User: A lone tyrosine stands out in the helical site on this target, a DUF4168 domain-containing protein from a Saprospiraceae bacterium. How does a minibinder meet it?

Target: MKKTILLFVFGLLAIGSFAQHSSLEDQAAQATAELTERYQLNAEQATKMLYIQQTRLHNIASVAELEASDPQTYIKKMKSIQSGMETSVQMLLDEEQVKVFYNELIKRRQRQADLARKMQDEGATPQQIELALVNME

Starting binder: MLEELLKEFDELRKERPEKSNDKEYKKKLRKVFKKIKKEMKKYPEDPLFPKVLKLIEEKKKEVGYDDDDALLFFFFNLFPFVKDDVEKKK

Computed backbone of the complex, before any changes:
């Protein structure tokens, strides 16, 4: 599957405030399509997944300004958002699908450990490392 | 009644402000949340309701959710499951 086709829709909607609002909806739809394929979601699961992804992205947008003005609160809120999303995804999945979820969780934790180690070697502060970890995909 | 409370929340969800720290909006959500929790406790035999209540307490203890985090977790992450569970029992 080529990501270029999905980005065509985002490119069309990227103009002005109109594009910003549609970009969040388009991002949620894109994330849902990718996760539907990854987990082999049925129609009812995909509907709930769309709600979950819309919620995640809306919550991230609502705290985005805190990254500069209050990074400790930002880090806390981003961790809360991620934790809530992970729990609701786990609730959505059946026994076979959840095996894929746990494998993805392990991969993400390894990427986090790799990033933290690299940043520590480069002399980053603990706060800089935490900011990078919560902003990681 | 739980169905009416879920409908009340669904209307509040449509009114969600862009800023997450809107005090008046959170106050409305907290009122509905308290009523929903009370109704869910009346039906301990439902397999989902005790699980939902337990998950909220676990997030507070293990992740450090404050009251606002718990409120948003219920209304924006758990709500589709609770709504579906209630609708299937009609």
């Amino acid at each position: 599957m080529k990501k270029t086709i999905l980005l065509f829709v985002f490119g069309l909607l990227a103009i002005g405030s109109f594009a910003q609002h549609s970009s969040l909806e388009d991002q949620a739809a894109q994330a849902t399509a990718e996760l539907t394929e990854r987990y082999q979601l049925n129609a009812e699961q995909a509907t709930k997944m769309l709600y979950i992804q819309q919620t995640r992205l809306h919550n991230i947008a609502s705290v985005a300004e805190l990254e500069a003005s209050d990074p400790q609160t930002y880090i806390k809120k981003m961790k809360s958002i991620q934790s809530g999303m992970e729990t609701s995804v786990q609730m959505l999945l059946d026994e076979e699908q959840v095996k894929v979820f746990y494998n993805e969780l392990i991969k993400r934790r390894q990427r986090q450990a790799d990033l933290a180690r690299k940043m520590q070697d480069e002399g980053a502060t603990p706060q800089q490392i935490e900011l990078a970890l919560v902003n990681m995909e | 009644m739980l169905e009416e409370l879920l409908k009340e929340f669904d209307e509040l969800r449509k009114e969600r402000p862009e800023k997450s720290n809107d005090k008046e909006y959170k106050k409305k959500l907290r009122k509905v949340f308290k009523k929903i929790k009370k109704e869910m406790k009346k039906y301990p035999e439902d397999p989902l309701f005790p699980k939902v209540l337990k998950l909220i307490e676990e997030k507070k203890k293990e992740v450090g959710y404050d009251d606002d985090d718990a409120l948003l977790f219920f209304f924006f992450n758990l709500f589709p499951f609770v709504k579906d569970d209630v609708e299937k029992k009609k």

Advisor: The binder's Arg13, Phe79 and Pro80 rest against that tyrosine, Tyr51. Binder helix 4 supplies most contacts, laying phenylalanines across the site, with salt bridges from Asp69 to target Lys77 and Asp84 to target Lys48. Structures and outcomes here are computed, not measured, with each mutation's effect inferred from the predicted interface. Each candidate is compared with the reference, the best design so far.

User: What does Ser20→His do?

Advisor: It ranks far worse. The binder's loop serine only grazes target Ser62. Histidine brushes a wider patch, including Val63 and Glu65, without settling against it, and the pose shifts. The ring may be awkward to accommodate here.

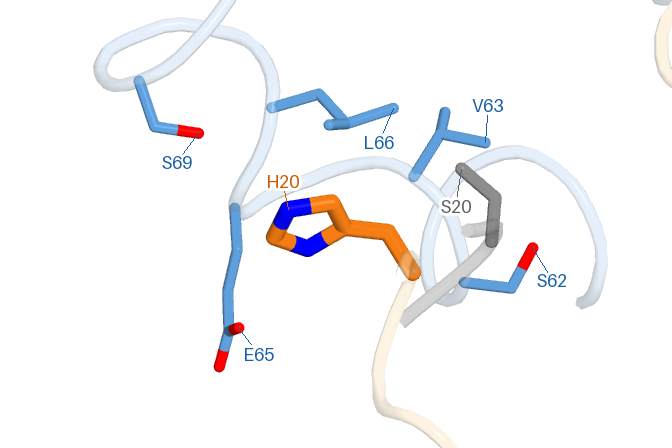
Ser20→His near target Ser62, Val63 and Glu65, with the old binder overlaid on the new pose, the old side chain gray, the new orange and target residues blue. Dashes in these pictures mark polar contacts in a single prediction; the text follows the consensus of the predictions, so the two can differ.

User: And Asn77→Phe?

Advisor: This candidate ranks better and becomes the reference. In helix 4, asparagine lies against target Gly84 and Ser88, hydrogen-bonding to the serine. Phenylalanine gives up that bond but also reaches Ile52, Thr55, Arg56, Ile81 and Met85. Glycine's lack of a side chain leaves room, and the ring probably fills a largely nonpolar pocket.

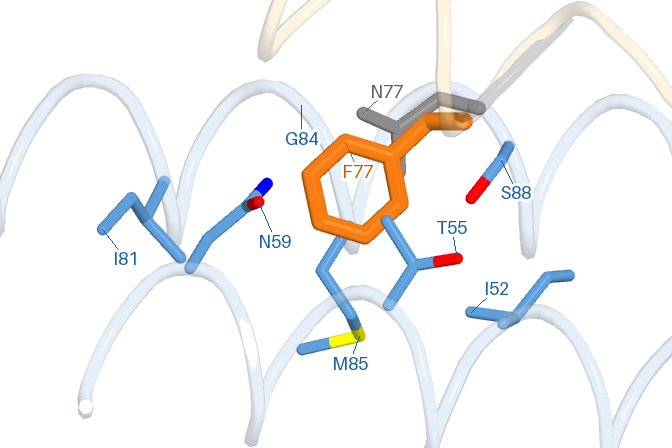
Asn77→Phe among target Ile52, Thr55, Ile81, Gly84, Met85 and Ser88.

User: What about Asn21→His?

Advisor: Far worse is how it ranks. Neither side chain at this binder loop position touches the target steadily, yet the pose moves and binder Asp67 loses a salt bridge to target Lys77. Direct contacts don't explain it; the loop's shape might.

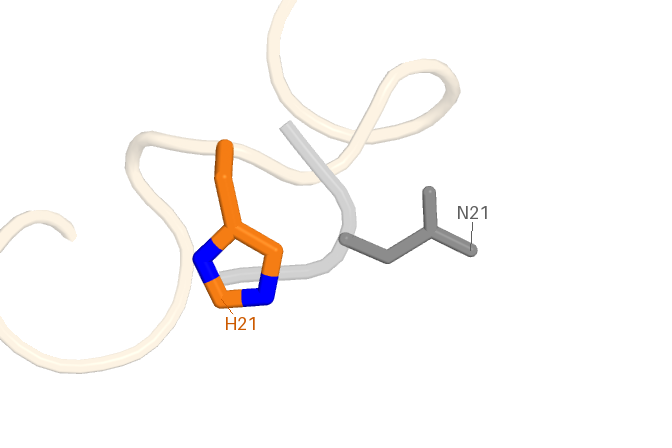
Asn21→His, with the old binder overlaid on the new pose and no target residue close enough to draw.

User: How does Phe77→Gln fare?

Advisor: It ranks far worse. Glutamine hydrogen-bonds to target Ser88 and still meets Thr55, Gly84 and Met85, but lets go of Ile52, Arg56 and Ile81. The polar bond seems a poor trade for the ring's packing.

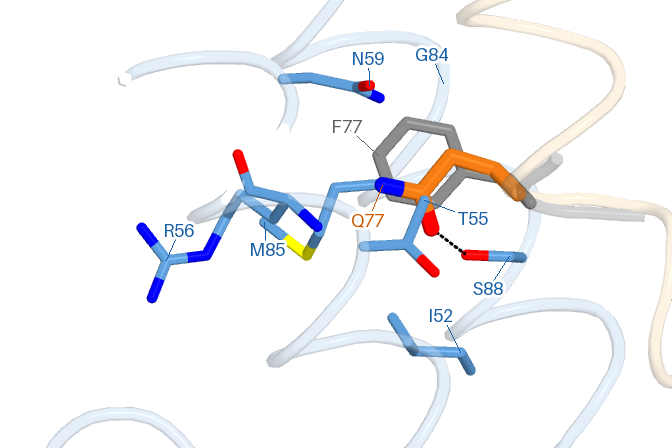
Phe77→Gln beside target Thr55, Gly84, Met85 and Ser88.

User: What happens with Arg16→Lys?

Advisor: The candidate ranks far worse. Arginine, in binder helix 1, leans on target His58. With lysine, the prediction finds no reliable placement for the binder, so positive charge alone appears insufficient.

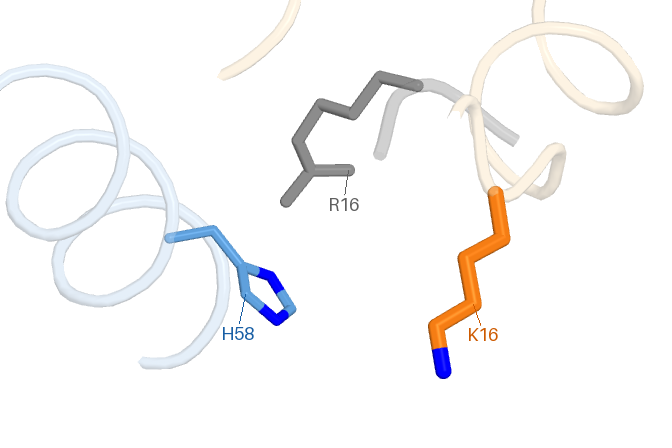
Arg16→Lys near target His58, with the variant overlaid on the earlier pose.

User: And Arg16→Ala?

Advisor: Alanine also ranks far worse, with the binding mode left uncertain. A methyl group presumably cannot span the distance to target His58.

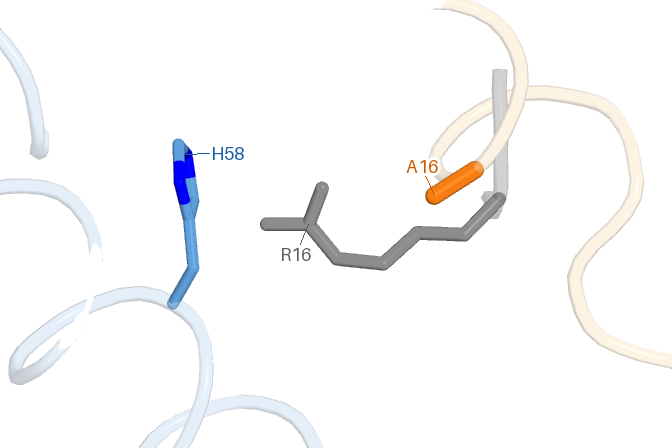
Arg16→Ala and target His58, with the variant placed on the earlier pose.

User: How about Arg16→Met?

Advisor: Again the candidate ranks far worse, and no dependable pose emerges. Methionine is long and flexible but lacks arginine's flat, hydrogen-bonding guanidinium. That group may be what suits the surface around target His58, though there are no trustworthy new contacts to check.

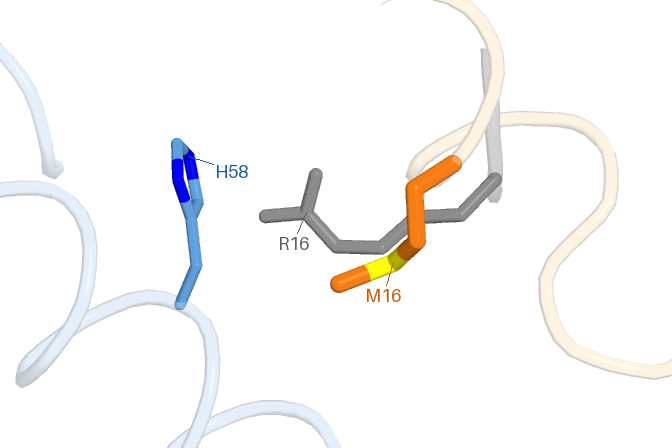
Arg16→Met beside target His58, with the variant superimposed on the earlier pose.

User: What does Arg13→Glu give?

Advisor: A candidate that ranks far worse. This helix 1 arginine packs against target Tyr51 and hydrogen-bonds to it. Glutamate hardly reaches the tyrosine, and the pose shifts. Either shorter reach or reversed charge could be responsible.

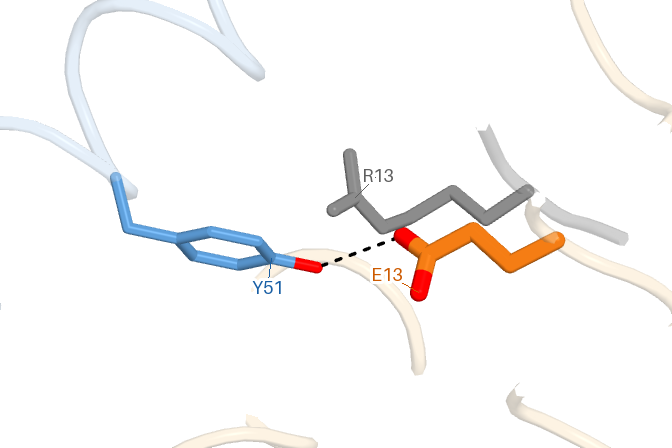
Arg13→Glu next to target Tyr51.

User: And Leu78→Ile?

Advisor: It ranks worse. The helix 4 leucine skims target Thr87 and Met91, while isoleucine sits more firmly on Met91. Elsewhere, binder Arg13 loses its hydrogen bond to Tyr51 and binder Lys59 changes partners, which may offset the closer packing.

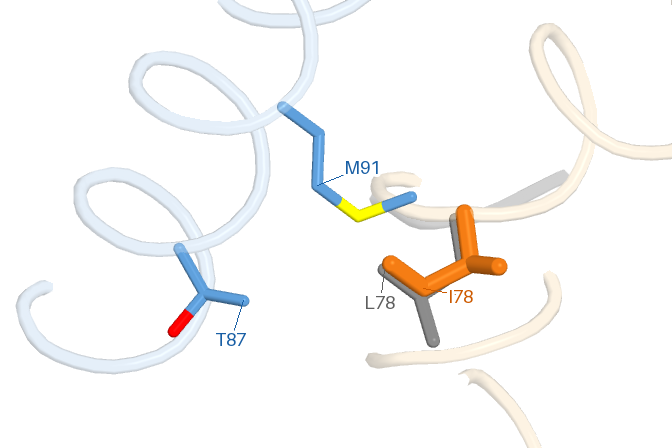
Leu78→Ile by target Thr87 and Met91.

User: Where does Ala70→Thr land?

Advisor: It ranks better and takes over as the reference, keeping Phe77. Alanine, in helix 4, only brushes target Ser80. Threonine's hydroxyl offers a polar partner, and a hydrogen bond forms with target Lys77, plausibly explaining the gain. Binder Pro17 also settles against His58.

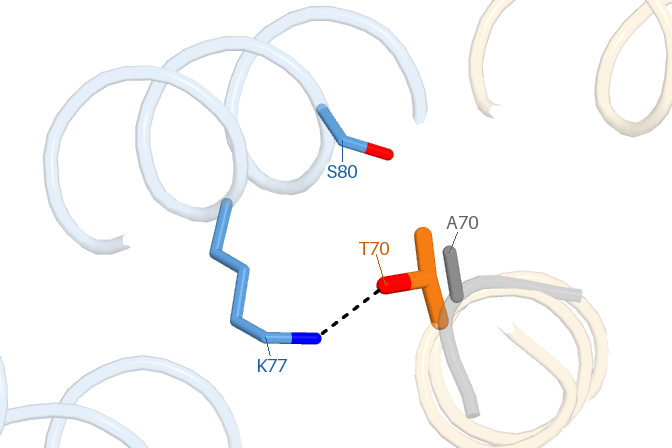
Ala70→Thr near target Lys77 and Ser80.

User: What about Arg16→Tyr?

Advisor: Tyrosine ranks worse. In this reference, arginine lies against target His58 and Asn59 and hydrogen-bonds to Asn59. Tyrosine instead packs against and bonds to Ser62. A flat group with a polar tip may be a partial substitute, though the altered reference complicates comparison with the earlier replacements.

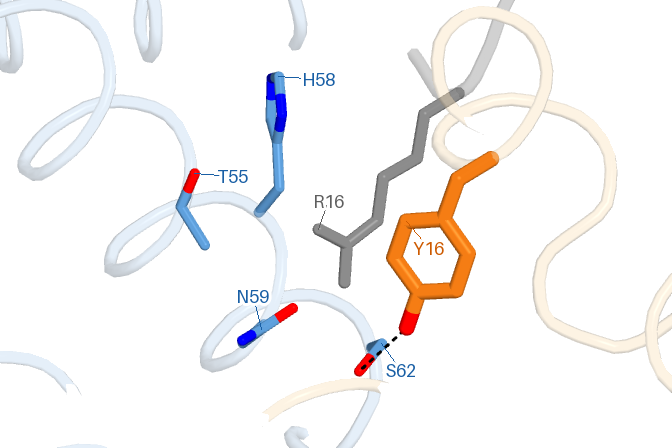
Arg16→Tyr among target Thr55, His58, Asn59 and Ser62.

User: And Leu78→Ile with Thr70 present?

Advisor: This time it ranks about the same, so the reference stays. Leucine grazes target Met91, and isoleucine grazes both Met91 and Thr87. The earlier penalty apparently depends on context, and neither background favors isoleucine.

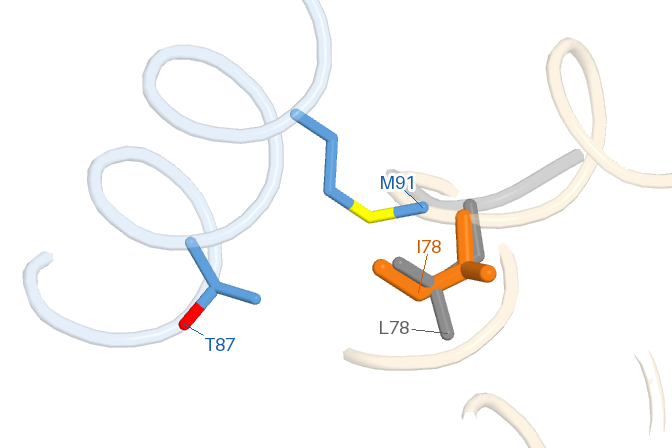
Leu78→Ile alongside target Thr87 and Met91.

User: How does Phe77→Ile do?

Advisor: It ranks far worse. Isoleucine retains target Ile52, Thr55, Ile81, Gly84 and Met85, but stops packing against Arg56 and Ser88, although its backbone bonds to Ser88. Being nonpolar seems insufficient; the ring's size and flatness probably matter.

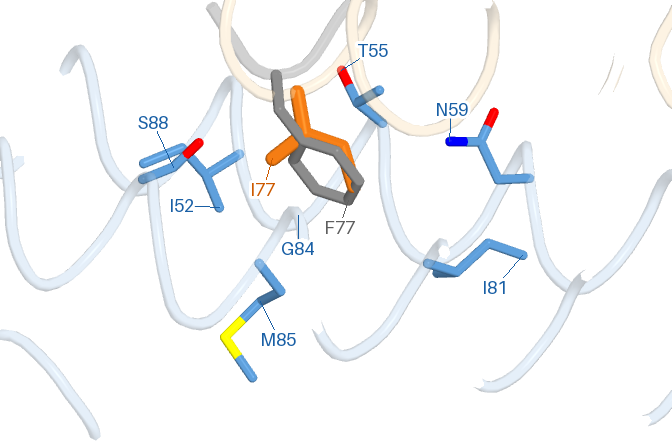
Phe77→Ile among target Ile52, Thr55, Ile81, Gly84 and Met85.

User: And Phe74→Leu?

Advisor: The ranking hardly moves, and the reference stands. The helix 4 phenylalanine rests on target Gly84, which leucine barely reaches. That ring contact looks dispensable, though gains by neighboring binder Phe73 may compensate.

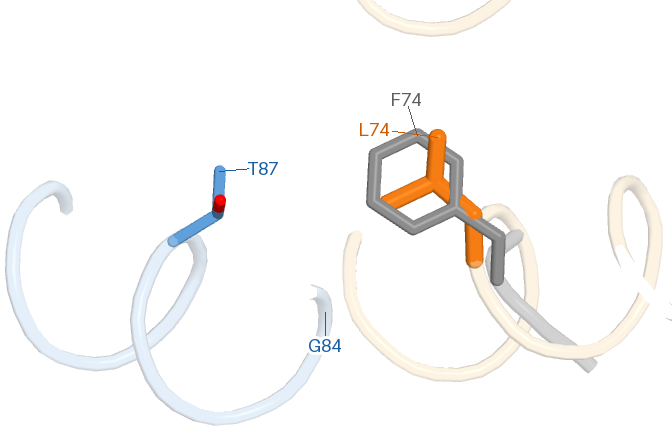
Phe74→Leu near target Gly84 and Thr87.

User: What comes of Phe77→Ser?

Advisor: Serine ranks far worse. It hydrogen-bonds to target Ser88 through both side chain and backbone, but all the ring's packing disappears. As with glutamine, polar bonding apparently cannot make up for an underfilled pocket.

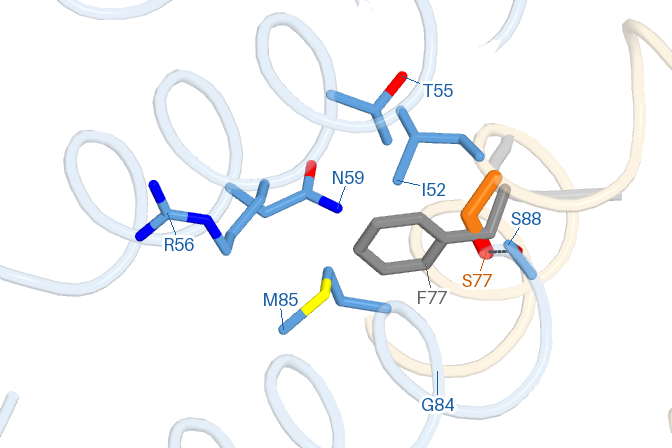
Phe77→Ser with target Thr55, Gly84, Met85 and Ser88.

User: How about Phe73→Leu?

Advisor: Leucine ranks better, making this the reference, with Thr70 and Phe77 retained. The helix 4 phenylalanine lies against target Asn59 and Ser62. Leucine keeps the Asn59 packing and backbone bond but trades Ser62 for Lys77 and Ile81. Binder Thr70 gains contacts with Lys77 and Ser80, and binder Asp67 switches its salt bridge from Lys77 to Lys76. The smaller side chain may let this end of the helix seat more snugly.

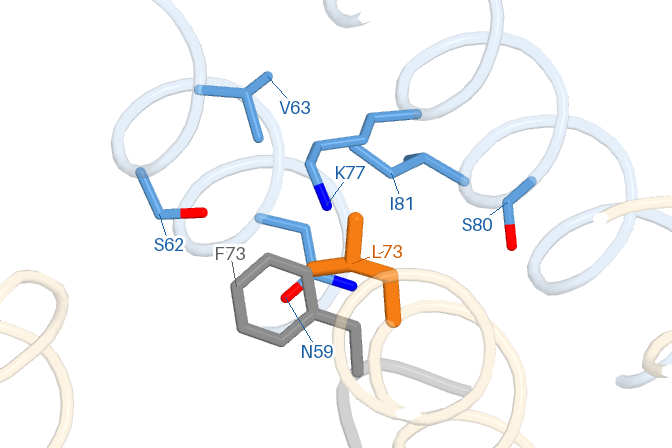
Phe73→Leu among target Asn59, Ser62, Lys77 and Ile81.

User: What does Ser20→Met change?

Advisor: It ranks about level, so it is not kept. Methionine packs against target Ser62, which serine only skims, while binder Arg16 stops packing against His58 and Asn59. These changes may cancel. Size alone seems not to explain histidine's result, since this flexible chain is tolerated, albeit in a different reference.

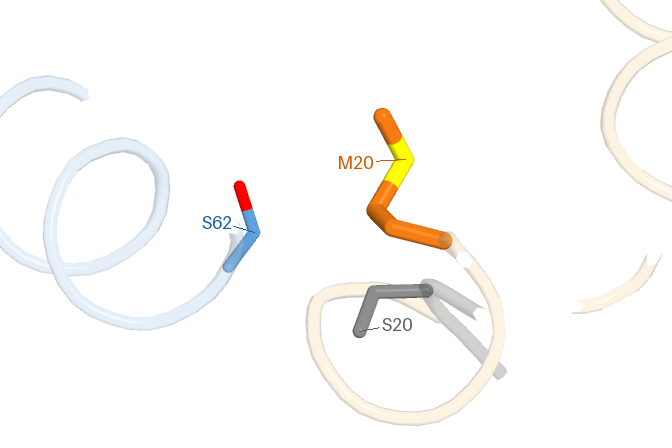
Ser20→Met next to target Ser62.

User: And Phe74→Tyr?

Advisor: The candidate ranks much the same, leaving the reference unchanged. Phenylalanine now covers target Ser83, Gly84 and Thr87; tyrosine keeps Ser83 and Gly84, and its hydroxyl finds no bonding partner. Binder Arg16 again loses its packing, so those contacts alone cannot explain its sensitivity to mutation.

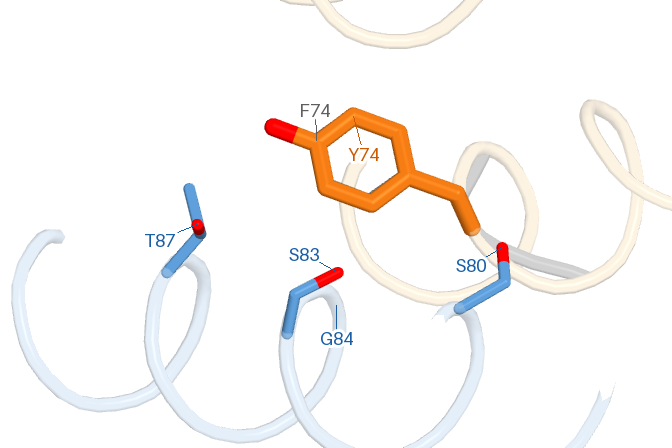
Phe74→Tyr by target Ser80, Ser83, Gly84 and Thr87.

User: Which design comes out best overall?

Advisor: The one carrying Asn77→Phe, Ala70→Thr and Phe73→Leu. It ranks far better than the start, with a confidently predicted interface.

Final binder: MLEELLKEFDELRKERPEKSNDKEYKKKLRKVFKKIKKEMKKYPEDPLFPKVLKLIEEKKKEVGYDDDDTLLLFFFFLFPFVKDDVEKKK

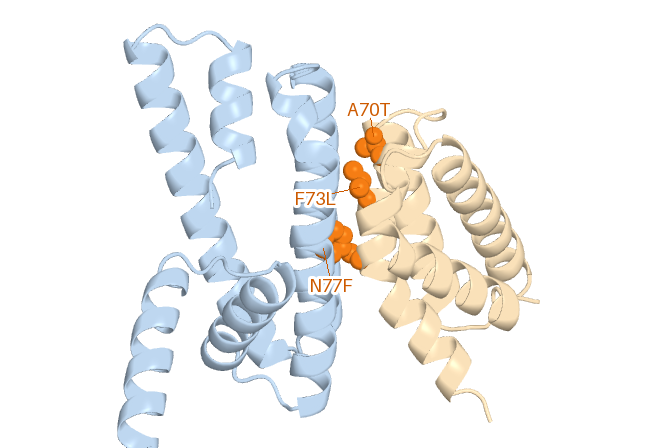
The final complex, with the target pale blue, the binder pale orange and side chains that differ from the start as orange spheres.

User: What does this target want from a binder?

Advisor: The predictions favor phenylalanine at binder position 77, filling the pocket around target Ile52, Ile81, Gly84 and Met85. Nearby they favor the more compact leucine at 73 and a hydrogen-bonding threonine at 70, both facing target Lys77. They also favor arginines at 13, against target Tyr51, and at 16, by target His58 and Asn59.

Binder Phe81 against target Met91 and Leu92 rounds out the modelled interface, along with salt bridges from binder Asp67, Asp84 and Lys88 to target Lys76, Lys48 and Glu44, respectively, though none of these binder positions is varied. Position 74 tolerates leucine or tyrosine, while isoleucine at 78 offers nothing. The predictions argue against smaller or polar side chains at 77, glutamate at 13, replacing Arg16, and histidine at loop positions 20 or 21.